# Substitutions in a minibinder against an isochorismatase-like domain-containing protein

The target is an isochorismatase-like domain-containing protein.

Target sequence: MKAALFVIDIQKAFFKRSPETARSLEEAILVVNEAIDFFHSRNLPVICVQHCNEASGVLPGTEGFELPEHLHIKPEDIHIVKTYGNALNKTGLAEKLQQLKVDTLILTGYCAEYCVLSTYRGALDLDLVPILLRGGIASRNPQNIPFVENVNEIISLGALKRLLS

Starting binder, 91 residues: GVRVEIVVEQEEEVLKKIMAGVRERIKELGGEIKKLELEQDGKRLRIVVVADKKEMKDKILISLFMVLGPNIPDKDYDNLPLERKVEESDN

Here is the predicted structure of the unmutated complex.
Amino acid sequence: MKAALFVIDIQKAFFKRSPETARSLEEAILVVNEAIDFFHSRNLPVICVQHCNEASGVLPGTEGFELPEHLHIKPEDIHIVKTYGNALNKTGLAEKLQQLKVDTLILTGYCAEYCVLSTYRGALDLDLVPILLRGGIASRNPQNIPFVENVNEIISLGALKRLLS
Amino acid sequence: GVRVEIVVEQEEEVLKKIMAGVRERIKELGGEIKKLELEQDGKRLRIVVVADKKEMKDKILISLFMVLGPNIPDKDYDNLPLERKVEESDN
Repeated sequence: MKAALFVIDIQKAFFKRSPETARSLEEAILVVNEAIDFFHSRNLPVICVQHCNEASGVLPGTEGFELPEHLHIKPEDIHIVKTYGNALNKTGLAEKLQQLKVDTLILTGYCAEYCVLSTYRGALDLDLVPILLRGGIASRNPQNIPFVENVNEIISLGALKRLLS
Repeated sequence: GVRVEIVVEQEEEVLKKIMAGVRERIKELGGEIKKLELEQDGKRLRIVVVADKKEMKDKILISLFMVLGPNIPDKDYDNLPLERKVEESDN
């Protein structure tokens, strides 16, 4: 197997949605940063996905589009801009994954019940293997996180590190 | 085919939960699985999974490590005694 880490829509605009959303994002970042560091240490792909929404003004060049400074994403990581919930839709990312020979997607980010879940289901439709990282997903309604985690395949960070060793 | 063997050391009650989870997860993989063996001796558990197709290797490994995750705290993985053997053949 060859795994890539997806870091989905951890962008400054979404922290401003509510204190609850900001807390959810901050808690997820703790786990996501450890996963990013692990993938970097193994020379495995890290894929940063940023949502673009013209209606809300979340666009390249705006502060809201940008990643928080404490997220461990590097400029040399793979950067993808999406306009749909599913990160594989109309982004060229599916072709990029084939070129990288990636078949296993470790999914993290925001929002658990929207873009993360949509990308999870989209990966299944392409015969890829999506896996959630426990504690690595955030929501504007954090009570939805257990549901998303319980209906999908999920792995802990410790088990992931041993799986990929 | 493929043969995956994992030997893990942990507290006996944790190993019992792991065995139950492995039985459930490997059963969900269905008829592609030829053999499942689980042997606990004290704090030592040996897990053997055999499938006819080598393409099952990754599904088996992912399934086993998903079961380990909830039952072993993340902090314990750095020093966890765990051995893995994978044998593949073209059938």

All structures and changes in binding described here are computed predictions, not measurements.

1. The first round makes the substitution M66I in helix 2 of the binder, where the methionine lies against the target's I131 and E153. The binder is now predicted to bind far more readily than the starting design, and this variant becomes the reference for comparison. Isoleucine gives up I131, still reaches E153 and gains the target's I155. A compact, branched side chain probably fits against I155 better than a long, flexible one, with less freedom to lose on binding.

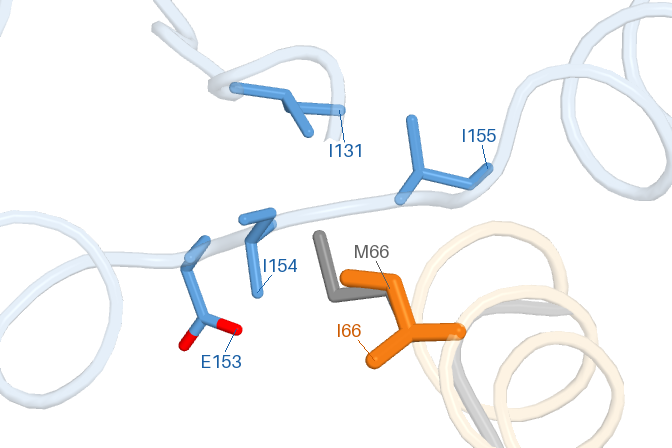
M66I beside target residues I131, E153, I154 and I155, with the old side chain in gray, the new one in orange and the target's residues in blue. Throughout, dashed lines are the polar contacts of just the one model drawn; some don't hold up in repeat predictions, and the text doesn't count them.

2. Y77F removes the hydroxyl from a binder loop residue that rests on the target's G158, A159 and R162 and forms a backbone hydrogen bond to R162. The prediction is an improvement, and F77 joins I66 in the reference. Phenylalanine keeps the same contacts, so these do not explain the gain. The ring may be all that this largely nonpolar patch needs, with the hydroxyl only adding a cost for shedding water.

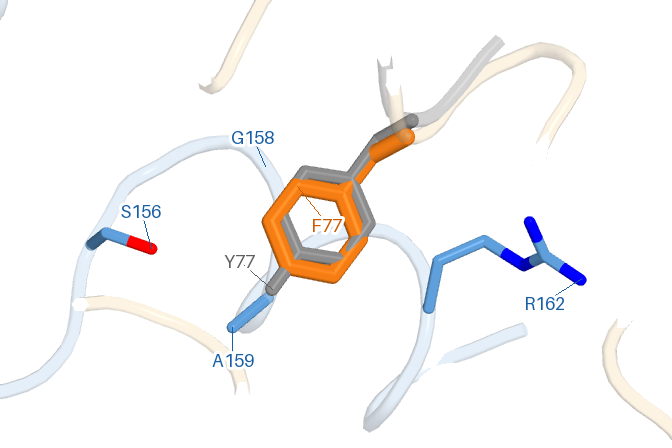
Y77F with target residues S156, G158, A159 and R162.

3. L82Y alters strand 4 of the binder, where the leucine makes a backbone hydrogen bond to the target's R162. Predicted binding drops sharply, and L82 stays. The tyrosine leans on R162 without that hydrogen bond. The binder's I62 and I66 pick up contacts with the target's L163 and E153 respectively, while its L61 loses the target's M1. These scattered changes suggest that the larger ring shifts how the binder sits.

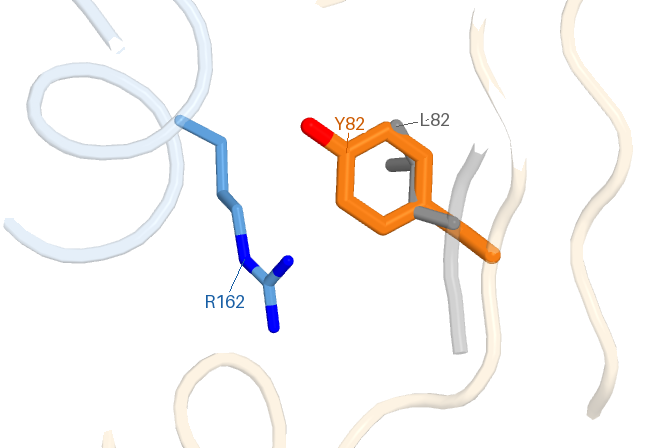
L82Y with target residue R162.

4. F65L replaces a ring in binder helix 2 that lies against the target's R162 and L163. The modelled association is much weaker than in the reference, so the substitution is dropped. The variant cannot be placed reliably on the target, which leaves its contacts unknown. Leucine is also hydrophobic, but it may lack the reach and flat face needed to cover both residues.

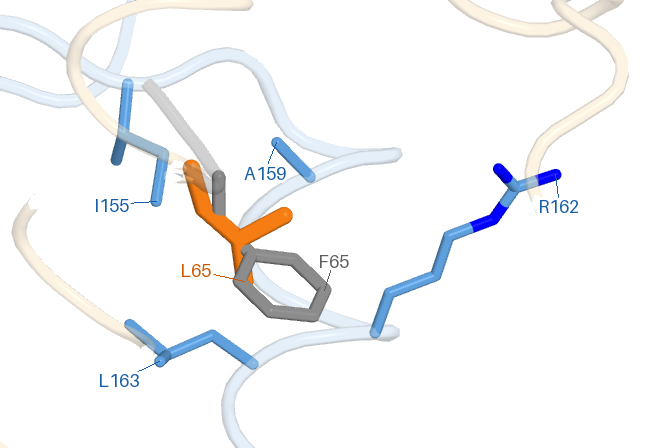
F65L with target residues I155, A159, R162 and L163.

5. F65N puts a small polar amide in place of the same ring, again at the contact with the target's R162 and L163. This variant is expected to engage the target far less strongly than the reference, and F65 is retained. Here too the binding pose is uncertain. Since neither a smaller nonpolar residue nor a polar one serves, the size and aromatic surface of phenylalanine seem to matter.

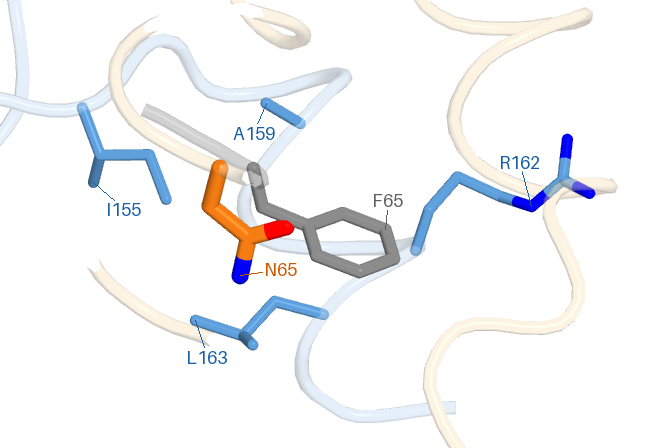
F65N, laid onto the earlier design's pose, with target residues I155, A159, R162 and L163.

6. L82F returns to the binder leucine whose backbone hydrogen bonds to the target's R162. Computed affinity decreases greatly, and the reference is unchanged. Like tyrosine, phenylalanine touches R162 but loses the hydrogen bond, and the binder's L61 again leaves the target's M1. Added contacts from binder F65 to target A159 and from binder I66 to target E153 do not compensate. The two results point to ring bulk, more than the tyrosine hydroxyl, as the difficulty at position 82.

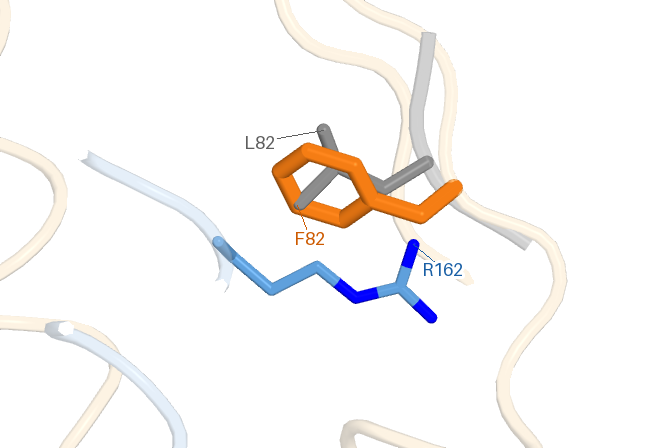
L82F with target residue R162.

7. L80F changes a binder loop residue that also has a backbone hydrogen bond to the target's R162. The binder is predicted to bind much less readily, so L80 is kept. Phenylalanine preserves that bond and adds side-chain contact with R162, but the nearby binder L82 loses its own backbone bond to the arginine. Another ring may crowd a residue already met by the binder's F65 and F77. An added contact need not make a better interface.

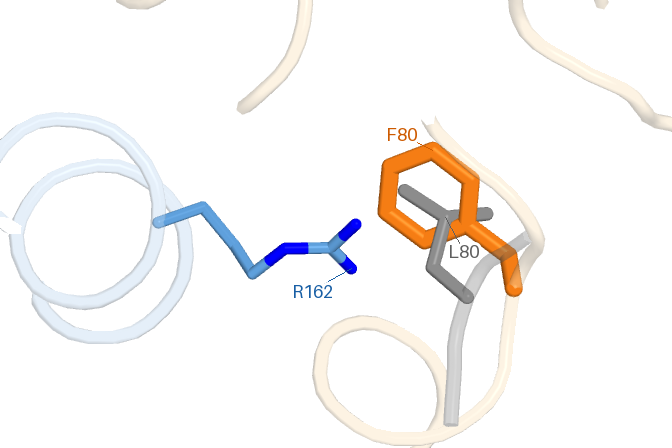
L80F with target residue R162.

8. D58A and D74L are made together in the binder. D58, in helix 2, touches the target's M1 and hydrogen bonds to its backbone, while lying near the like-charged target D103. D74, in a loop, hydrogen bonds to the target's S156 and the backbone of G158 and rests against L157 and G158. The pair is a large predicted setback and is discarded. No dependable pose emerges. Neither new side chain can form hydrogen bonds, a loss that plausibly outweighs any relief of repulsion from D103, although the effect cannot be assigned to either substitution alone.

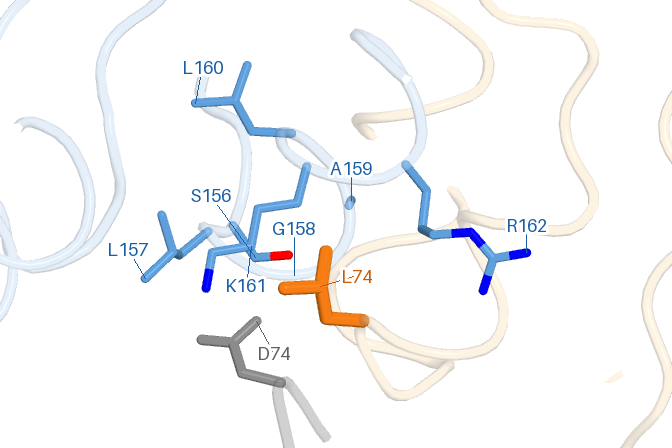
D74L, laid onto the earlier design's pose, with target residues S156 through R162.

9. R84L concerns strand 4 of the binder, where the arginine hydrogen bonds to the backbone of the target's R162 and L163. Binding falls steeply in the prediction, and R84 remains. Leucine makes no lasting contact with the target. The binder's L82 comes to lie against R162, and its L61 loses the target's M1. Arginine probably donates to exposed carbonyls at the end of the target helix, which a hydrocarbon side chain cannot do.

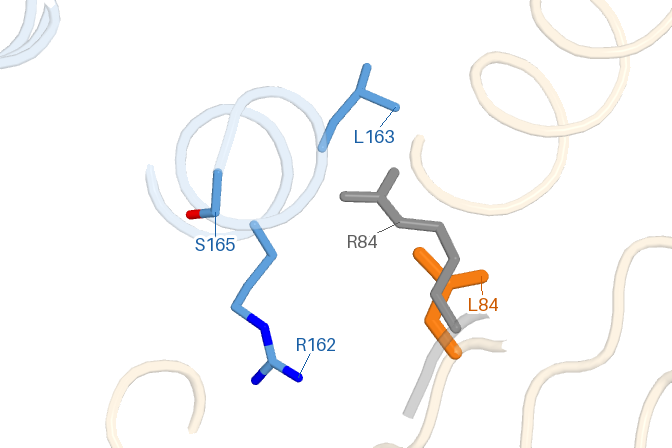
R84L with target residues R162, L163 and S165.

10. R84Q offers a neutral hydrogen bond donor in place of the arginine that reaches the target backbone at R162 and L163. The predicted interaction is far weaker than in the reference, which stands. Glutamine has no persistent target contact. Binder residues F65, I66 and L82 gain nonpolar contact with the target, but L61 leaves M1, and the hydrogen bonds from binder D74 to S156 and from L82 to R162 disappear. Polarity alone appears insufficient, perhaps because glutamine is shorter and uncharged.

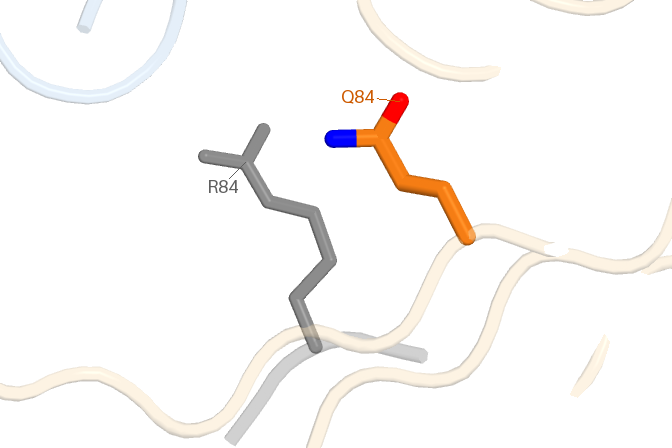
R84Q, with the old binder laid onto the new pose and no target residue near enough to be drawn.

11. I66Y revisits binder helix 2, where the isoleucine in the current reference holds a steady contact only with the target's I155. The variant is modelled as engaging the target much less strongly, and I66 is carried on. Its position on the target is unresolved. Taken with the first round, this suggests a site suited to a compact aliphatic group, with too little room for a long, rigid ring.

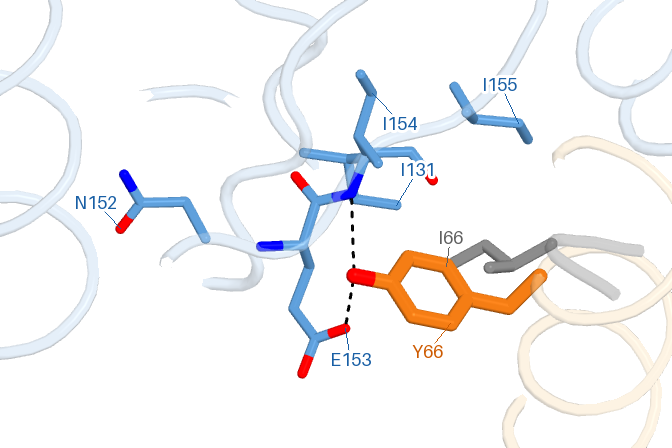
I66Y with target residues I131, N152, E153, I154 and I155.

12. R84P places proline in binder strand 4, replacing the hydrogen bond partner of the target backbone at R162 and L163. Predicted affinity is greatly reduced, and the substitution is set aside. Proline only grazes R162. The binder's F65 gains the target's A159, but its L61 loses M1 and its D74 no longer hydrogen bonds to S156. Proline has no donor to offer and may also distort the strand, though the leucine and glutamine results suggest that losing arginine is damaging enough.

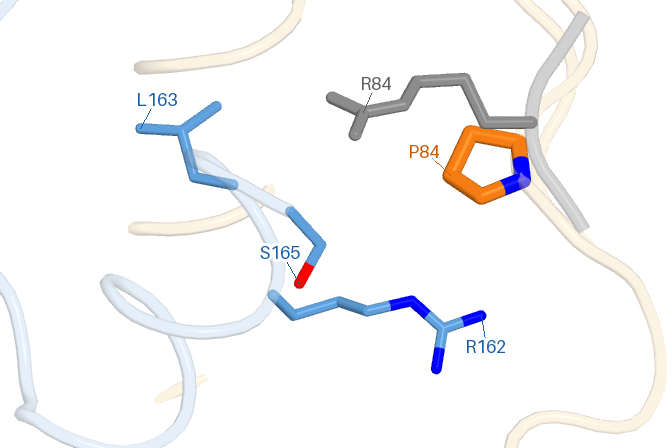
R84P with target residues R162, L163 and S165.

13. Q10K, in a binder loop, is combined with P70E in helix 2. Neither original residue has a sustained contact with the target. The binder is now predicted to bind more readily, and both substitutions enter the reference. The new residues make no sustained contact either, and the binder's L82 loses its backbone hydrogen bond to the target's R162, so that bond is evidently dispensable here. The contacts do not explain the gain. Altered helix geometry or surface charge could contribute, but neither substitution can be credited separately.

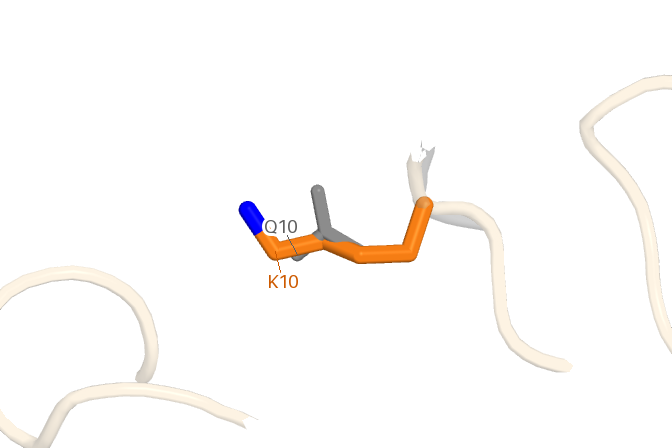
Q10K, with no target residue near enough to be drawn.

14. G69L is paired with R84L. The binder's G69, in helix 2, just brushes the target's S156 and A159, while R84 hydrogen bonds to the target backbone at R162 and L163. The prediction is a major setback, and neither is adopted. The complex has no well-defined pose. Leucine might obstruct the close approach that glycine allows, but R84L was already very unfavorable alone, so this round says little about position 69.

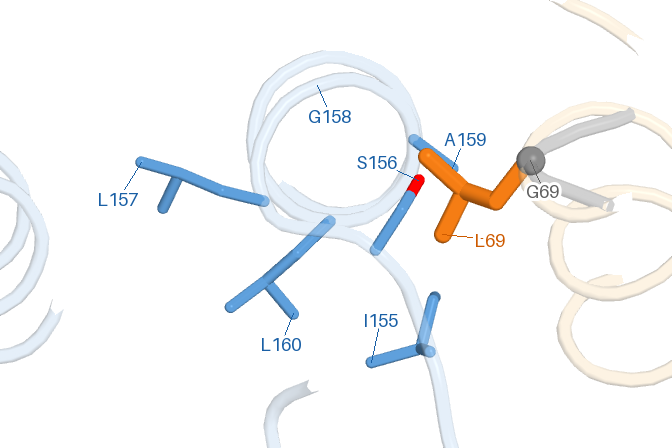
G69L, laid onto the earlier design's pose, with target residues I155 through L160.

15. L61T changes a residue of binder helix 2 that makes only light contact with the target's M1 and L163. Computed binding drops markedly, and L61 is preserved. The model gives no trustworthy placement for the variant, and such light contacts hardly account for so large a loss. Threonine is smaller, more polar and less favorable in a helix, so it may unsettle the segment that presents the binder's I62, F65 and I66.

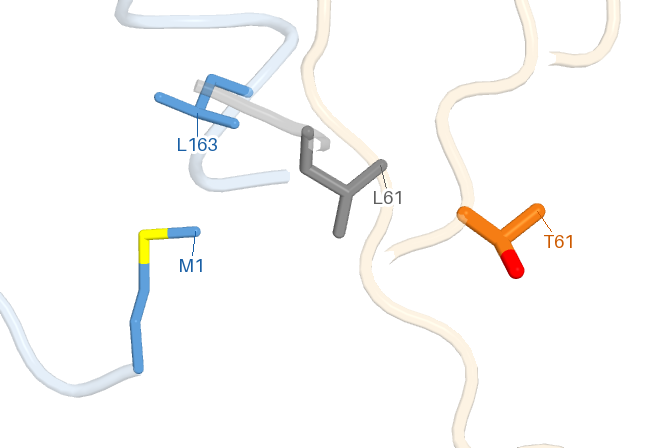
L61T, laid onto the earlier design's pose, with target residues M1 and L163.

16. K10T replaces the binder loop lysine introduced in round 13, which has no regular partner on the target. The interaction is predicted to be about as strong as in the reference, which keeps K10. Threonine likewise stays clear of the target. A positive charge here thus seems unnecessary, which hints that P70E mattered more in round 13, although it is never tested alone.

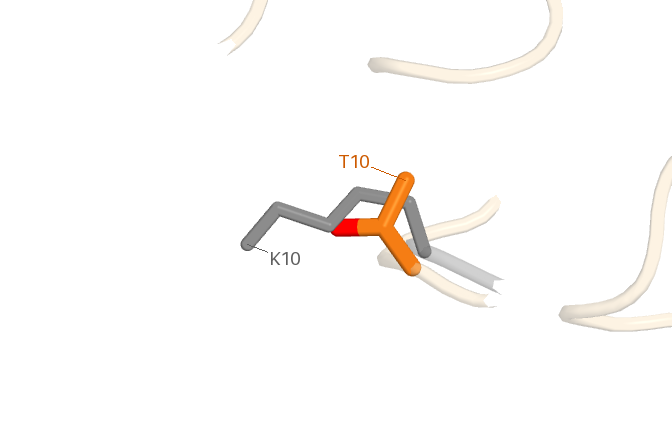
K10T, with no target residue near enough to be drawn.

17. R84K exchanges one long cationic side chain for another at the binder's link to the target backbone at R162 and L163. The variant is expected to engage the target about as strongly as the reference, and R84 stays. Lysine keeps those hydrogen bonds and also reaches the backbone of the target's S165, while the binder's L82 regains its backbone bond to R162, all without a clear net benefit. Set against leucine, glutamine and proline, lysine suggests that the position needs a long, positively charged donor.

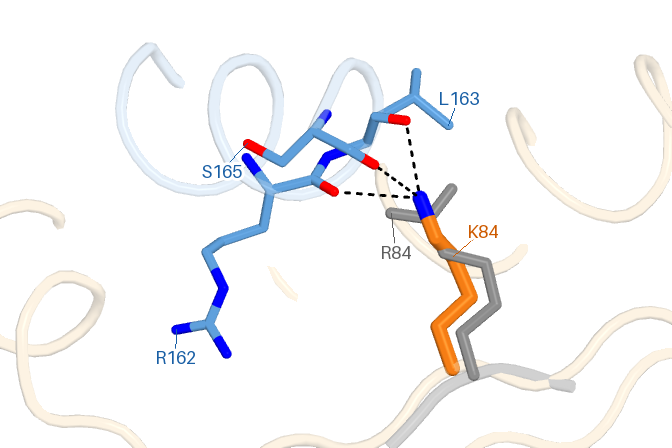
R84K with target residues R162, L163 and S165.

The best design overall is the reference established in round 13, carrying Q10K, M66I, P70E and Y77F. It is predicted to bind far better than the starting design, and its interface is modelled with confidence.

Final binder: GVRVEIVVEKEEEVLKKIMAGVRERIKELGGEIKKLELEQDGKRLRIVVVADKKEMKDKILISLFIVLGENIPDKDFDNLPLERKVEESDN

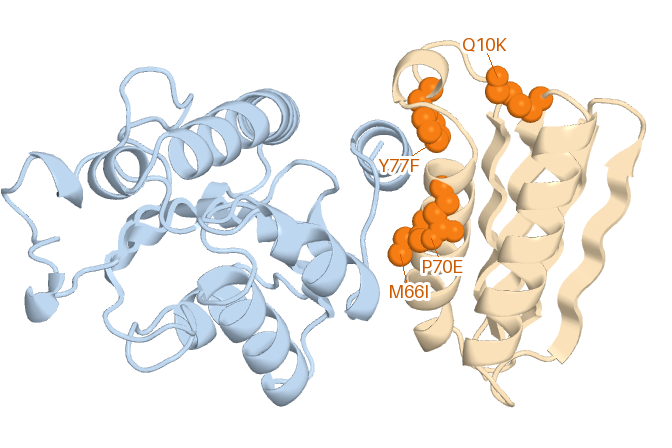
The whole final complex, with the target in pale blue, the binder in pale orange and the side chains that differ from the start as orange spheres.

The predictions favor a binder that covers the target's C-terminal stretch, from E153 to L163, along with neighboring M1 and I131. On the binder, they favor compact isoleucine at 66 against the target's I155, phenylalanine at 65 over R162 and L163, and phenylalanine at 77 over G158, A159 and R162. Position 84 needs arginine or lysine to reach the target backbone at R162 and L163. The binder's D58 and D74 hydrogen bond to the target's M1 and its S156–G158 segment respectively, though their value is tested only jointly. Binder R25, in a salt bridge with target E153, and binder I62, against target M1 and I131, also belong to the interface but are never varied.

The predictions disfavor aromatic rings at binder positions 66, 80 and 82, smaller residues at 65, uncharged residues at 84, threonine in place of L61, and nonpolar replacement of D58 and D74 together. Position 10 appears tolerant, and E70 is worth keeping although any contribution it makes remains unexplained.